# An antibody Fv against an LPS-assembly lipoprotein

The target was the LPS-assembly lipoprotein from the endosymbiont of Bathymodiolus septemdierum str. Myojin knoll.

Target sequence: MSITGNSNGAFATEFKKHLSAKAERTLTVKIGDEVQKQQAIAYTKGVASSYTLILSVPVEISRGKKILLSKKLTASTTVSDITTSQADRLRIGDSYVQLRKALVVKLLRRLNALK

Starting Fv, with each chain numbered sequentially: VH: QVQLQESGPGLVKPSETLSLTCTVSGGSISNRAILWGWIRQPPGKGLEWIGSIYSSGRTNYNPSLKSRVTISVDTSKNQFSLKMNSMTAADTAVYYCARIEDDTGIYIPNSLELAIYYWGQGTLVTVSS VL: QSALTQPPSVSGAPGQRVAISCTGSSANIIGQVFVHWYQQLPRTAPKLLIYGDDERPSGVPDRFSGSQSGTSASLVITGLQPEDEADYFCQSIDPSLRAIVFGTGTKVTVL

Co-folded model of the target and the binder:
Amino acid sequence: MSITGNSNGAFATEFKKHLSAKAERTLTVKIGDEVQKQQAIAYTKGVASSYTLILSVPVEISRGKKILLSKKLTASTTVSDITTSQADRLRIGDSYVQLRKALVVKLLRRLNALK
Amino acid sequence: QVQLQESGPGLVKPSETLSLTCTVSGGSISNRAILWGWIRQPPGKGLEWIGSIYSSGRTNYNPSLKSRVTISVDTSKNQFSLKMNSMTAADTAVYYCARIEDDTGIYIPNSLELAIYYWGQGTLVTVSS
Amino acid sequence: QSALTQPPSVSGAPGQRVAISCTGSSANIIGQVFVHWYQQLPRTAPKLLIYGDDERPSGVPDRFSGSQSGTSASLVITGLQPEDEADYFCQSIDPSLRAIVFGTGTKVTVL
């Protein structure tokens, strides 16, 4: 299996942890850039205190020059009781770590269906 | 195979408390990534989510029902339960227990991709004098 | 309570294509979340039919597919079969209430 595009970023690094020596060698996975979005959904005293967190990664799966799949993989969650504290910044970071792992599972599931 | 079975009374008098239990077999209720829920359907009508619980005890309830609903989990019995106070005729419905997931196995506490992968058979609860 | 609006009924002859719409009352319900679909055969519990980004659980035929754009989602049944006569519900999550929200339901009749 060949990995192109953003092949050394956080998503590609997580994806590579799941590849085996038996990985399909004729497939190329082109990985786009992560997009992280945060949308306020609740306010406390006029300051945003709850957010939707969204992670998106464009992916393209091909065999030779034939495109088999082109999709923006997306996962989302919410966080609540957010302040400006360091602990809350770590909570948001941890959420994106989990969303990234979920997107890798979705990519692996799509790859398995194309075998 | 994961299976869910509702148990409890089929008839409840007005103003009394409904108590239902869901027994989980073929899988552990203790998986922290799985959410356990209650859903009801009045005869001939649509589906209404009542509430959900993680094995940790953390709950989320339908705001319209929250004041009279309690969901609990007993990991030692592989069960979770519903109590609904102050029952009225409008609460007559088929009650389903449910296993709810975002399908990846990744623990995401408030995932926006939750779906109901396993449903119980449902139990009809009638509220009548 | 927030609701997802579906047509009360749709119909088609065997072999035809039918589509069921699911429209949110707020862009927050559909625009940032996936819409899932359930089939409920008469006198049975619902079962998951389509989830996430147009995925099907094992055993669901590929004539069932889903799509979503903006504040709307659609379930499509191609090659309609008599056994497809059932109620169909969409489902999403209201992020602000952290609530599971079901659509109003659509009865599919096979003519």

All structures were modeled, so every binding effect described here is a prediction rather than a measurement.

## CDR-H3 and CDR-L3

Our calculations indicated that VH leucine 112 to histidine strongly disfavored complex formation. The leucine had packed against target strand residues Thr52, Ser76, Thr77 and Thr78, with a backbone-to-backbone hydrogen bond to Ser76. The variant could not be placed reliably on the target, leaving no contacts to explain the loss. The starting design remained the parent.

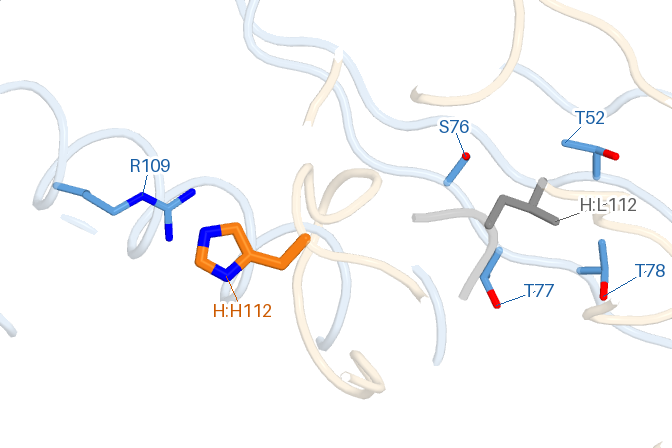
VH leucine 112 (gray) to histidine (orange), laid onto the parent's pose, with target Thr52, Ser76, Thr77, Thr78 and Arg109 in blue. Only one of the repeated predictions is pictured each time, with dashes for its possible hydrogen bonds; some don't hold up in repeat predictions, and the text doesn't count them.

Taken on its own, VH aspartate 103 to serine appeared binding-neutral in the model. A salt bridge to target Arg109 gave way to backbone hydrogen bonds from VH Ser103 and Thr104, while VH Thr104 and Ile108 lost some packing. The charge pair seemed dispensable, and the parent was unchanged.

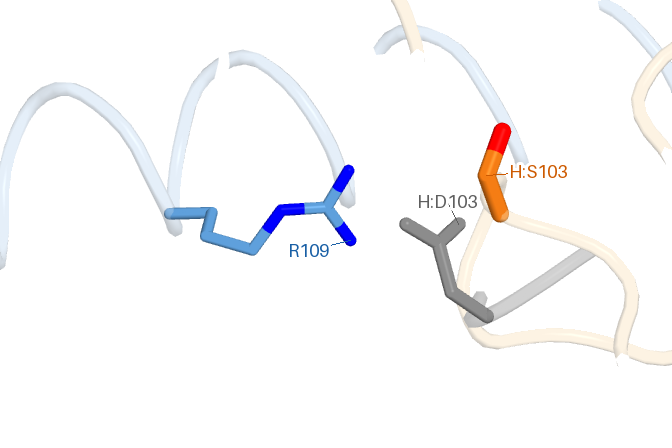
VH aspartate 103 to serine, with target Arg109.

With VL arginine 98 to serine, the complex was predicted to form more readily. The arginine had only grazed target Thr78 and Ser80, and the serine only grazed Thr78, so contacts did not explain the gain. Removing a long, positive side chain may have suited this lysine- and arginine-rich target. This design became the parent.

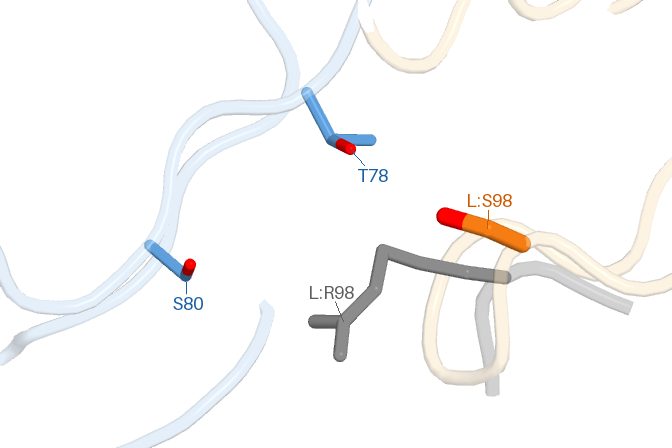
VL arginine 98 to serine, with target Thr78 and Ser80.

For VH aspartate 103 to proline together with VH tyrosine 117 to aspartate, the predicted outcome was improved engagement. VH Pro103 replaced the salt bridge to target Arg109 with a backbone hydrogen bond, and VH position 117 made no lasting contact before or after. VH Glu113 lost its contacts with target Ala75 and Ser76, and VL Glu55 its packing on target Arg110. Proline may have stiffened the loop favorably, but this design could not separate the two substitutions. Both were carried forward.

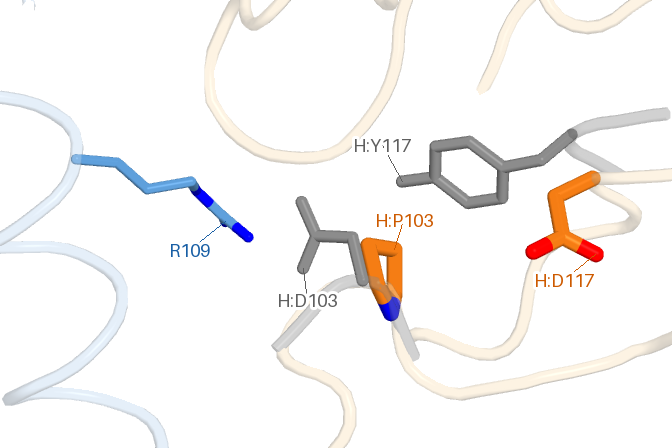
VH aspartate 103 to proline and VH tyrosine 117 to aspartate, with target Arg109.

Swapping VH proline 103 to leucine and VH proline 109 to valine gave a much weaker predicted binder. VH Leu103 kept the backbone bond to target Arg109, but VH Val109 and Asn110 lost theirs to target Thr77. VH Thr104 also stopped packing on target Val105 and Lys106, although VL Gln32 gained contacts with target Thr52. Losing both prolines plausibly loosened the loop, and neither substitution was kept.

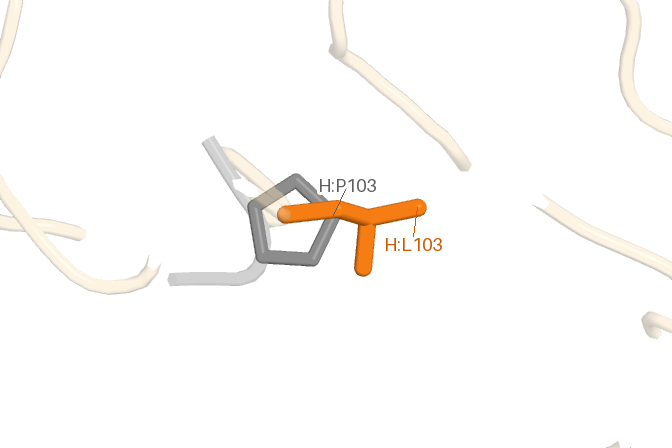
VH proline 103 to leucine, with no target residue close enough to be drawn.

## Along the target's strands and helix

In this model, VL phenylalanine 34 to leucine left the binder no better or worse at binding. The ring had packed on target Thr74, whereas the smaller leucine only brushed Thr74 and Lys106. VH Glu113 regained its contacts with target Ala75 and Ser76, perhaps compensating. The parent kept phenylalanine.

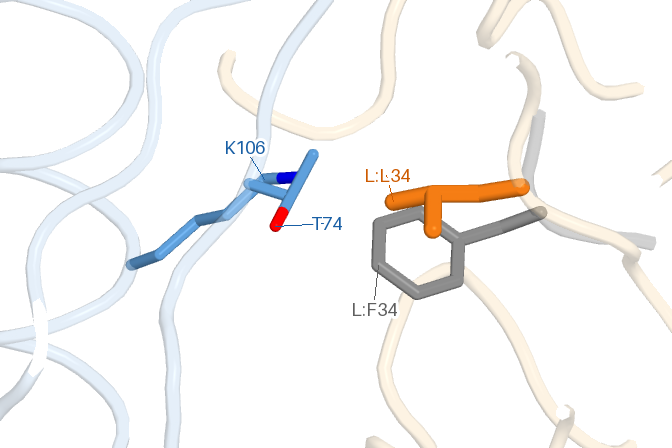
VL phenylalanine 34 to leucine, with target Thr74 and Lys106.

Our calculations indicated that VH leucine 112 to histidine, made in the current parent, favored complex formation. Histidine kept the backbone pairing with target Ser76, packed on Thr52, Ser76 and Thr77, and added hydrogen bonds to Ser76 and Thr78. A polar ring plausibly suited this hydroxyl-rich surface, where leucine's side chain could only pack. VL Ile30 also reached target Gln39 and the VL Pro95 backbone bonded to target Thr78, while VL Gln32 lost its bond to target Ser76.

The same substitution had fared very badly in the starting design, so its benefit apparently depended on one or more of the intervening changes. This design became the parent.

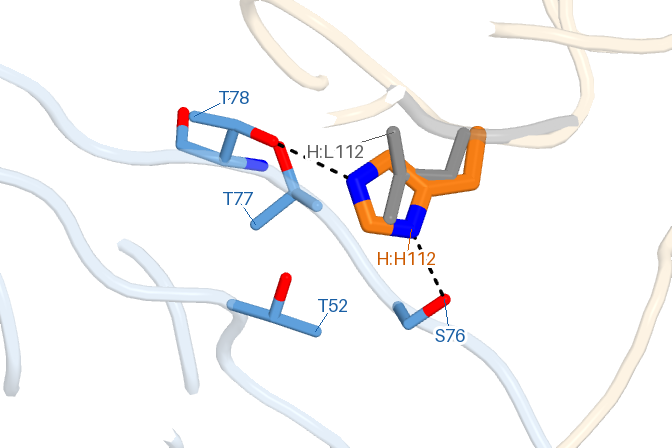
VH leucine 112 to histidine, with target Thr52, Ser76, Thr77 and Thr78.

Taken together, VH threonine 104 to aspartate and VL glutamine 32 to glutamate appeared to strongly disfavor binding in the model. The threonine had packed on target helix residues Ala102, Val105 and Lys106. Aspartate kept only Val105 and formed a salt bridge with target Arg109. VL Glu32 gained contacts with target Ile54 and Ser76, and VL Glu55 paired with target Arg110. However, VH Pro103 lost its bond to target Arg109, and VH Ile106 came away from target Gln98 and Lys101. New charge pairs seemingly could not replace helix packing, though neither substitution was isolated. Both were dropped.

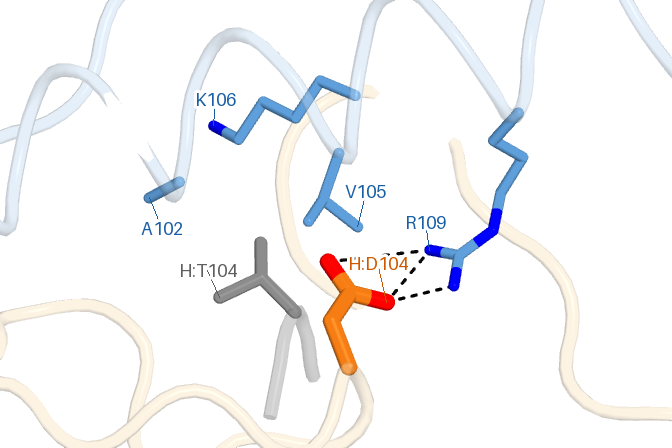
VH threonine 104 to aspartate, with target Ala102, Val105, Lys106 and Arg109.

## The VL edge of the interface

With VL aspartate 53 to leucine, the complex was predicted to form about as readily. The aspartate had made a salt bridge with target Lys71 and a backbone hydrogen bond to target Arg110, whereas leucine held no stable contact. Neighboring VL Asp54 formed salt bridges with both target residues, probably covering the loss. The parent was retained.

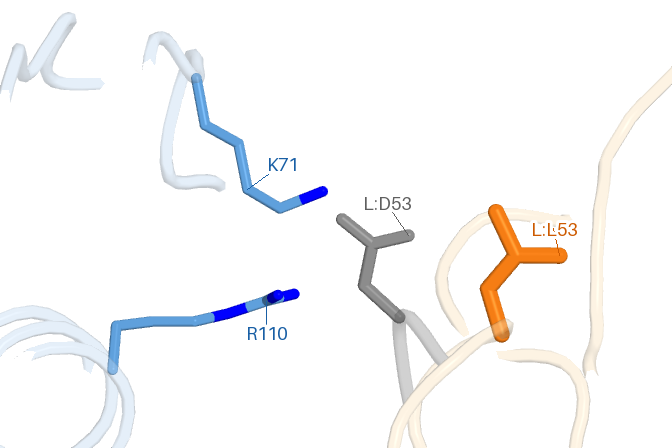
VL aspartate 53 to leucine, with target Lys71 and Arg110.

The predicted outcome of VL serine 98 to leucine was essentially no change in engagement. Leucine packed on target Thr78, which serine had only skimmed. That small and large uncharged residues performed alike suggested that arginine's earlier drawback was not simply bulk. Serine stayed.

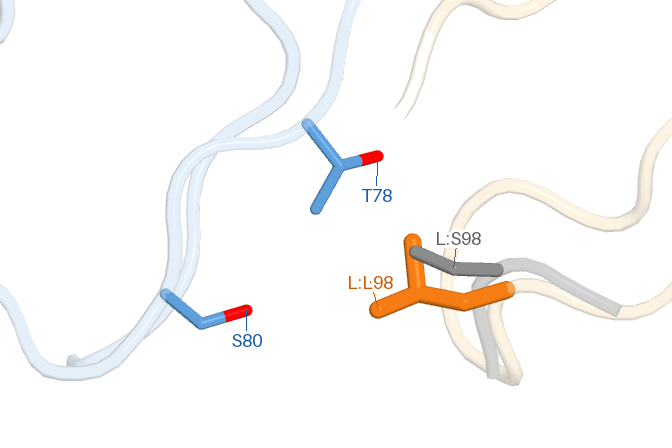
VL serine 98 to leucine, with target Thr78 and Ser80.

Swapping VL glutamate 55 to tryptophan gave predicted binding much like the parent's. The glutamate had made only glancing contact with target Arg109. The indole packed on target Arg109, Arg110 and Ala113, while VL Asp53 lost its packing on target Lys71. The added contact brought no net benefit and was not carried forward.

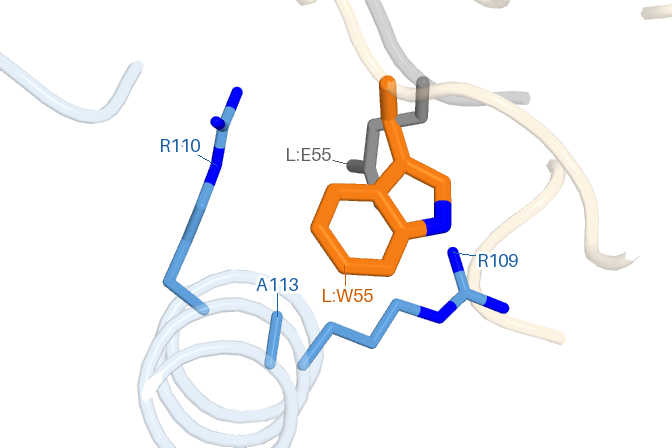
VL glutamate 55 to tryptophan, with target Arg109, Arg110 and Ala113.

In this model, VL glutamate 55 to aspartate left binding about where it was. The shorter acid formed a salt bridge with target Arg110, while VL Asp53 lost its backbone bond to that arginine. This edge seemed to trade one contact for another at little cost, and the parent was again unchanged.

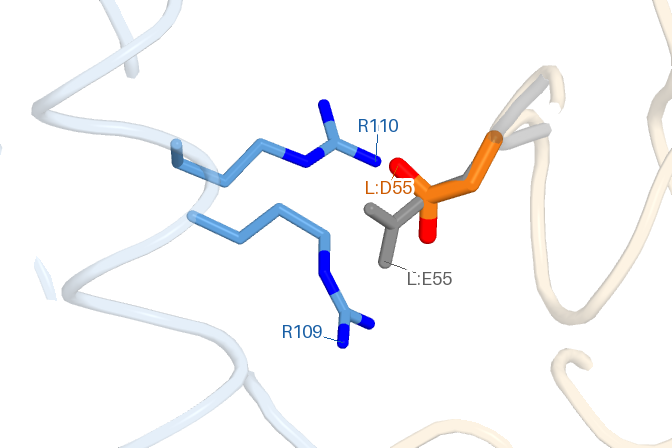
VL glutamate 55 to aspartate, with target Arg109 and Arg110.

## CDR-H3 against the helix

Our calculations indicated that VH tyrosine 107 to leucine with VH isoleucine 108 to serine strongly disfavored complex formation. Leucine packed on target Gln98, Leu99 and Ala102, where tyrosine had scarcely met Gln98. Serine, however, kept none of the isoleucine's packing on target Thr77, Gln98 and Leu99. Nearby loop residues also lost contacts with target Val105, Thr77 and Thr78. Removing a hydrophobic link between strand and helix was a plausible cause, but either substitution could have contributed. Neither was kept.

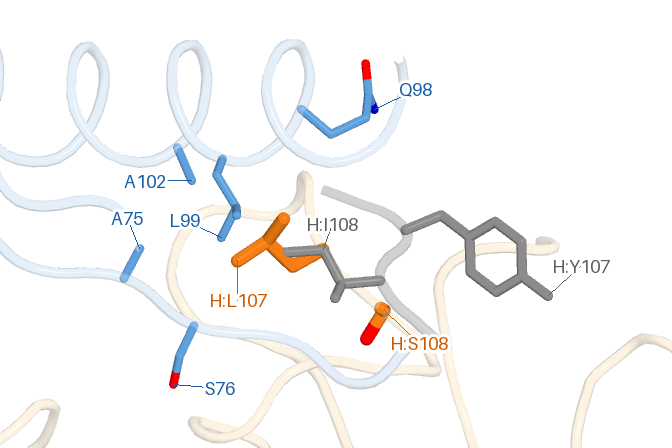
VH tyrosine 107 to leucine and VH isoleucine 108 to serine, with the parent laid onto the new pose beside target Ala75, Ser76, Gln98, Leu99 and Ala102.

Taken on its own, VH proline 103 to threonine appeared to strongly disfavor binding in the model. The backbone bond to target Arg109 survived, but VH Thr104 lost its packing on target Val105 and Lys106, as it had in the design carrying VH Leu103. VH Ile106 also left target Val105. In this parent, proline probably mattered by positioning its neighbors, and it was retained.

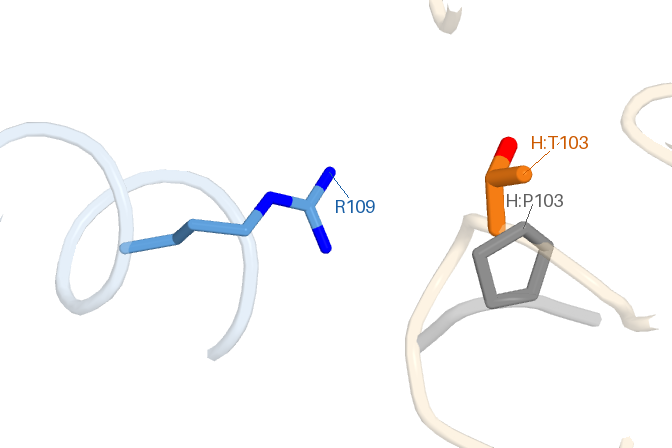
VH proline 103 to threonine, with target Arg109.

With VH isoleucine 106 to lysine, the complex was predicted to form far less readily. The isoleucine had lain against target Gln98, Lys101, Ala102 and Val105. The variant adopted a different pose, with the lysine just brushing target Lys17 and His18. A positive charge likely fitted poorly on a nonpolar patch flanked by lysines. The parent stood.

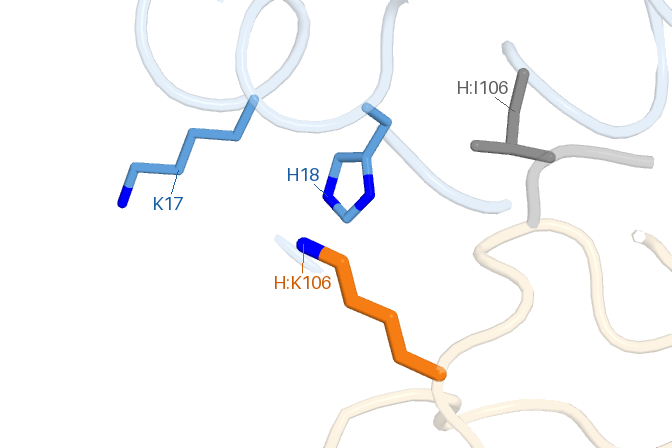
VH isoleucine 106 to lysine, with the parent laid onto the new pose beside target Lys17 and His18.

The predicted outcome of VH tyrosine 107 to tryptophan was a large loss of engagement. No dependable pose emerged, and the tyrosine's slight contact with target Gln98 did not explain why. Both designs that replaced this tyrosine fared badly, so it may have supported the loop's shape. It remained in place.

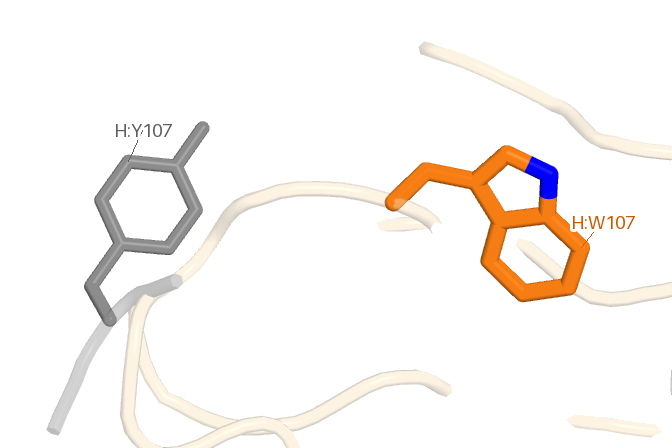
VH tyrosine 107 to tryptophan, laid onto the parent's pose, with no target residue close enough to be drawn.

Swapping VH threonine 104 to alanine gave a much weaker predicted binder. Packing on target Ala102, Val105 and Lys106 shrank to a faint contact with Ala102, and VH Ile106 lost its hold on target Ala102 and Val105. As with aspartate here, the neighboring isoleucine suffered too, suggesting that threonine's branched side chain helped seat the loop. Threonine was kept.

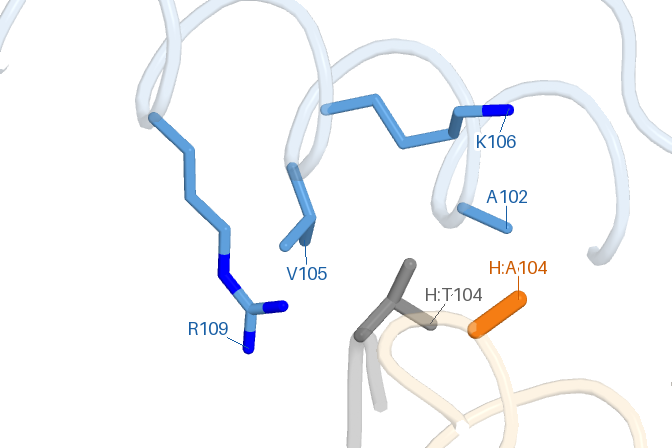
VH threonine 104 to alanine, with target Ala102, Val105, Lys106 and Arg109.

## What the predictions favored

The best design combined VL arginine 98 to serine with VH aspartate 103 to proline, tyrosine 117 to aspartate and leucine 112 to histidine. It had a confidently modeled interface and was predicted to bind far better than the starting Fv.

Final sequence: VH: QVQLQESGPGLVKPSETLSLTCTVSGGSISNRAILWGWIRQPPGKGLEWIGSIYSSGRTNYNPSLKSRVTISVDTSKNQFSLKMNSMTAADTAVYYCARIEDPTGIYIPNSHELAIDYWGQGTLVTVSS VL: QSALTQPPSVSGAPGQRVAISCTGSSANIIGQVFVHWYQQLPRTAPKLLIYGDDERPSGVPDRFSGSQSGTSASLVITGLQPEDEADYFCQSIDPSLSAIVFGTGTKVTVL

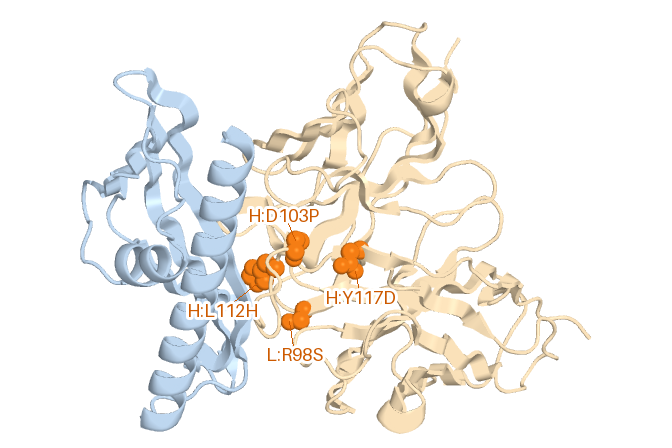
The final complex, with the target in pale blue, the binder in pale orange and side chains that differ from the start as orange spheres.

The predictions favored a CDR-H3 that spanned the target's helix and adjacent strand. On the helix, they favored branched, uncharged side chains: VH Thr104 and Ile106 around target Ala102 and Val105, and probably VH Ile108 between target Leu99 and Thr77. VH Pro103 and Tyr107 seemed to support this arrangement.

Along target Ser76 to Thr78, they favored backbone hydrogen bonds from VH positions 109, 110 and 112, with a hydrogen-bonding histidine at 112 only once the other substitutions were present. VH Glu113 paired with target Lys106 but was never varied. VL positions 34, 53 and 55 tolerated change, and VL position 98 did better uncharged.

The predictions argued against shrinking VH Thr104, putting charge on the helix's nonpolar patch, or replacing VH Pro103 or Tyr107. Extra salt bridges or packing at the VL edge brought no predicted gain.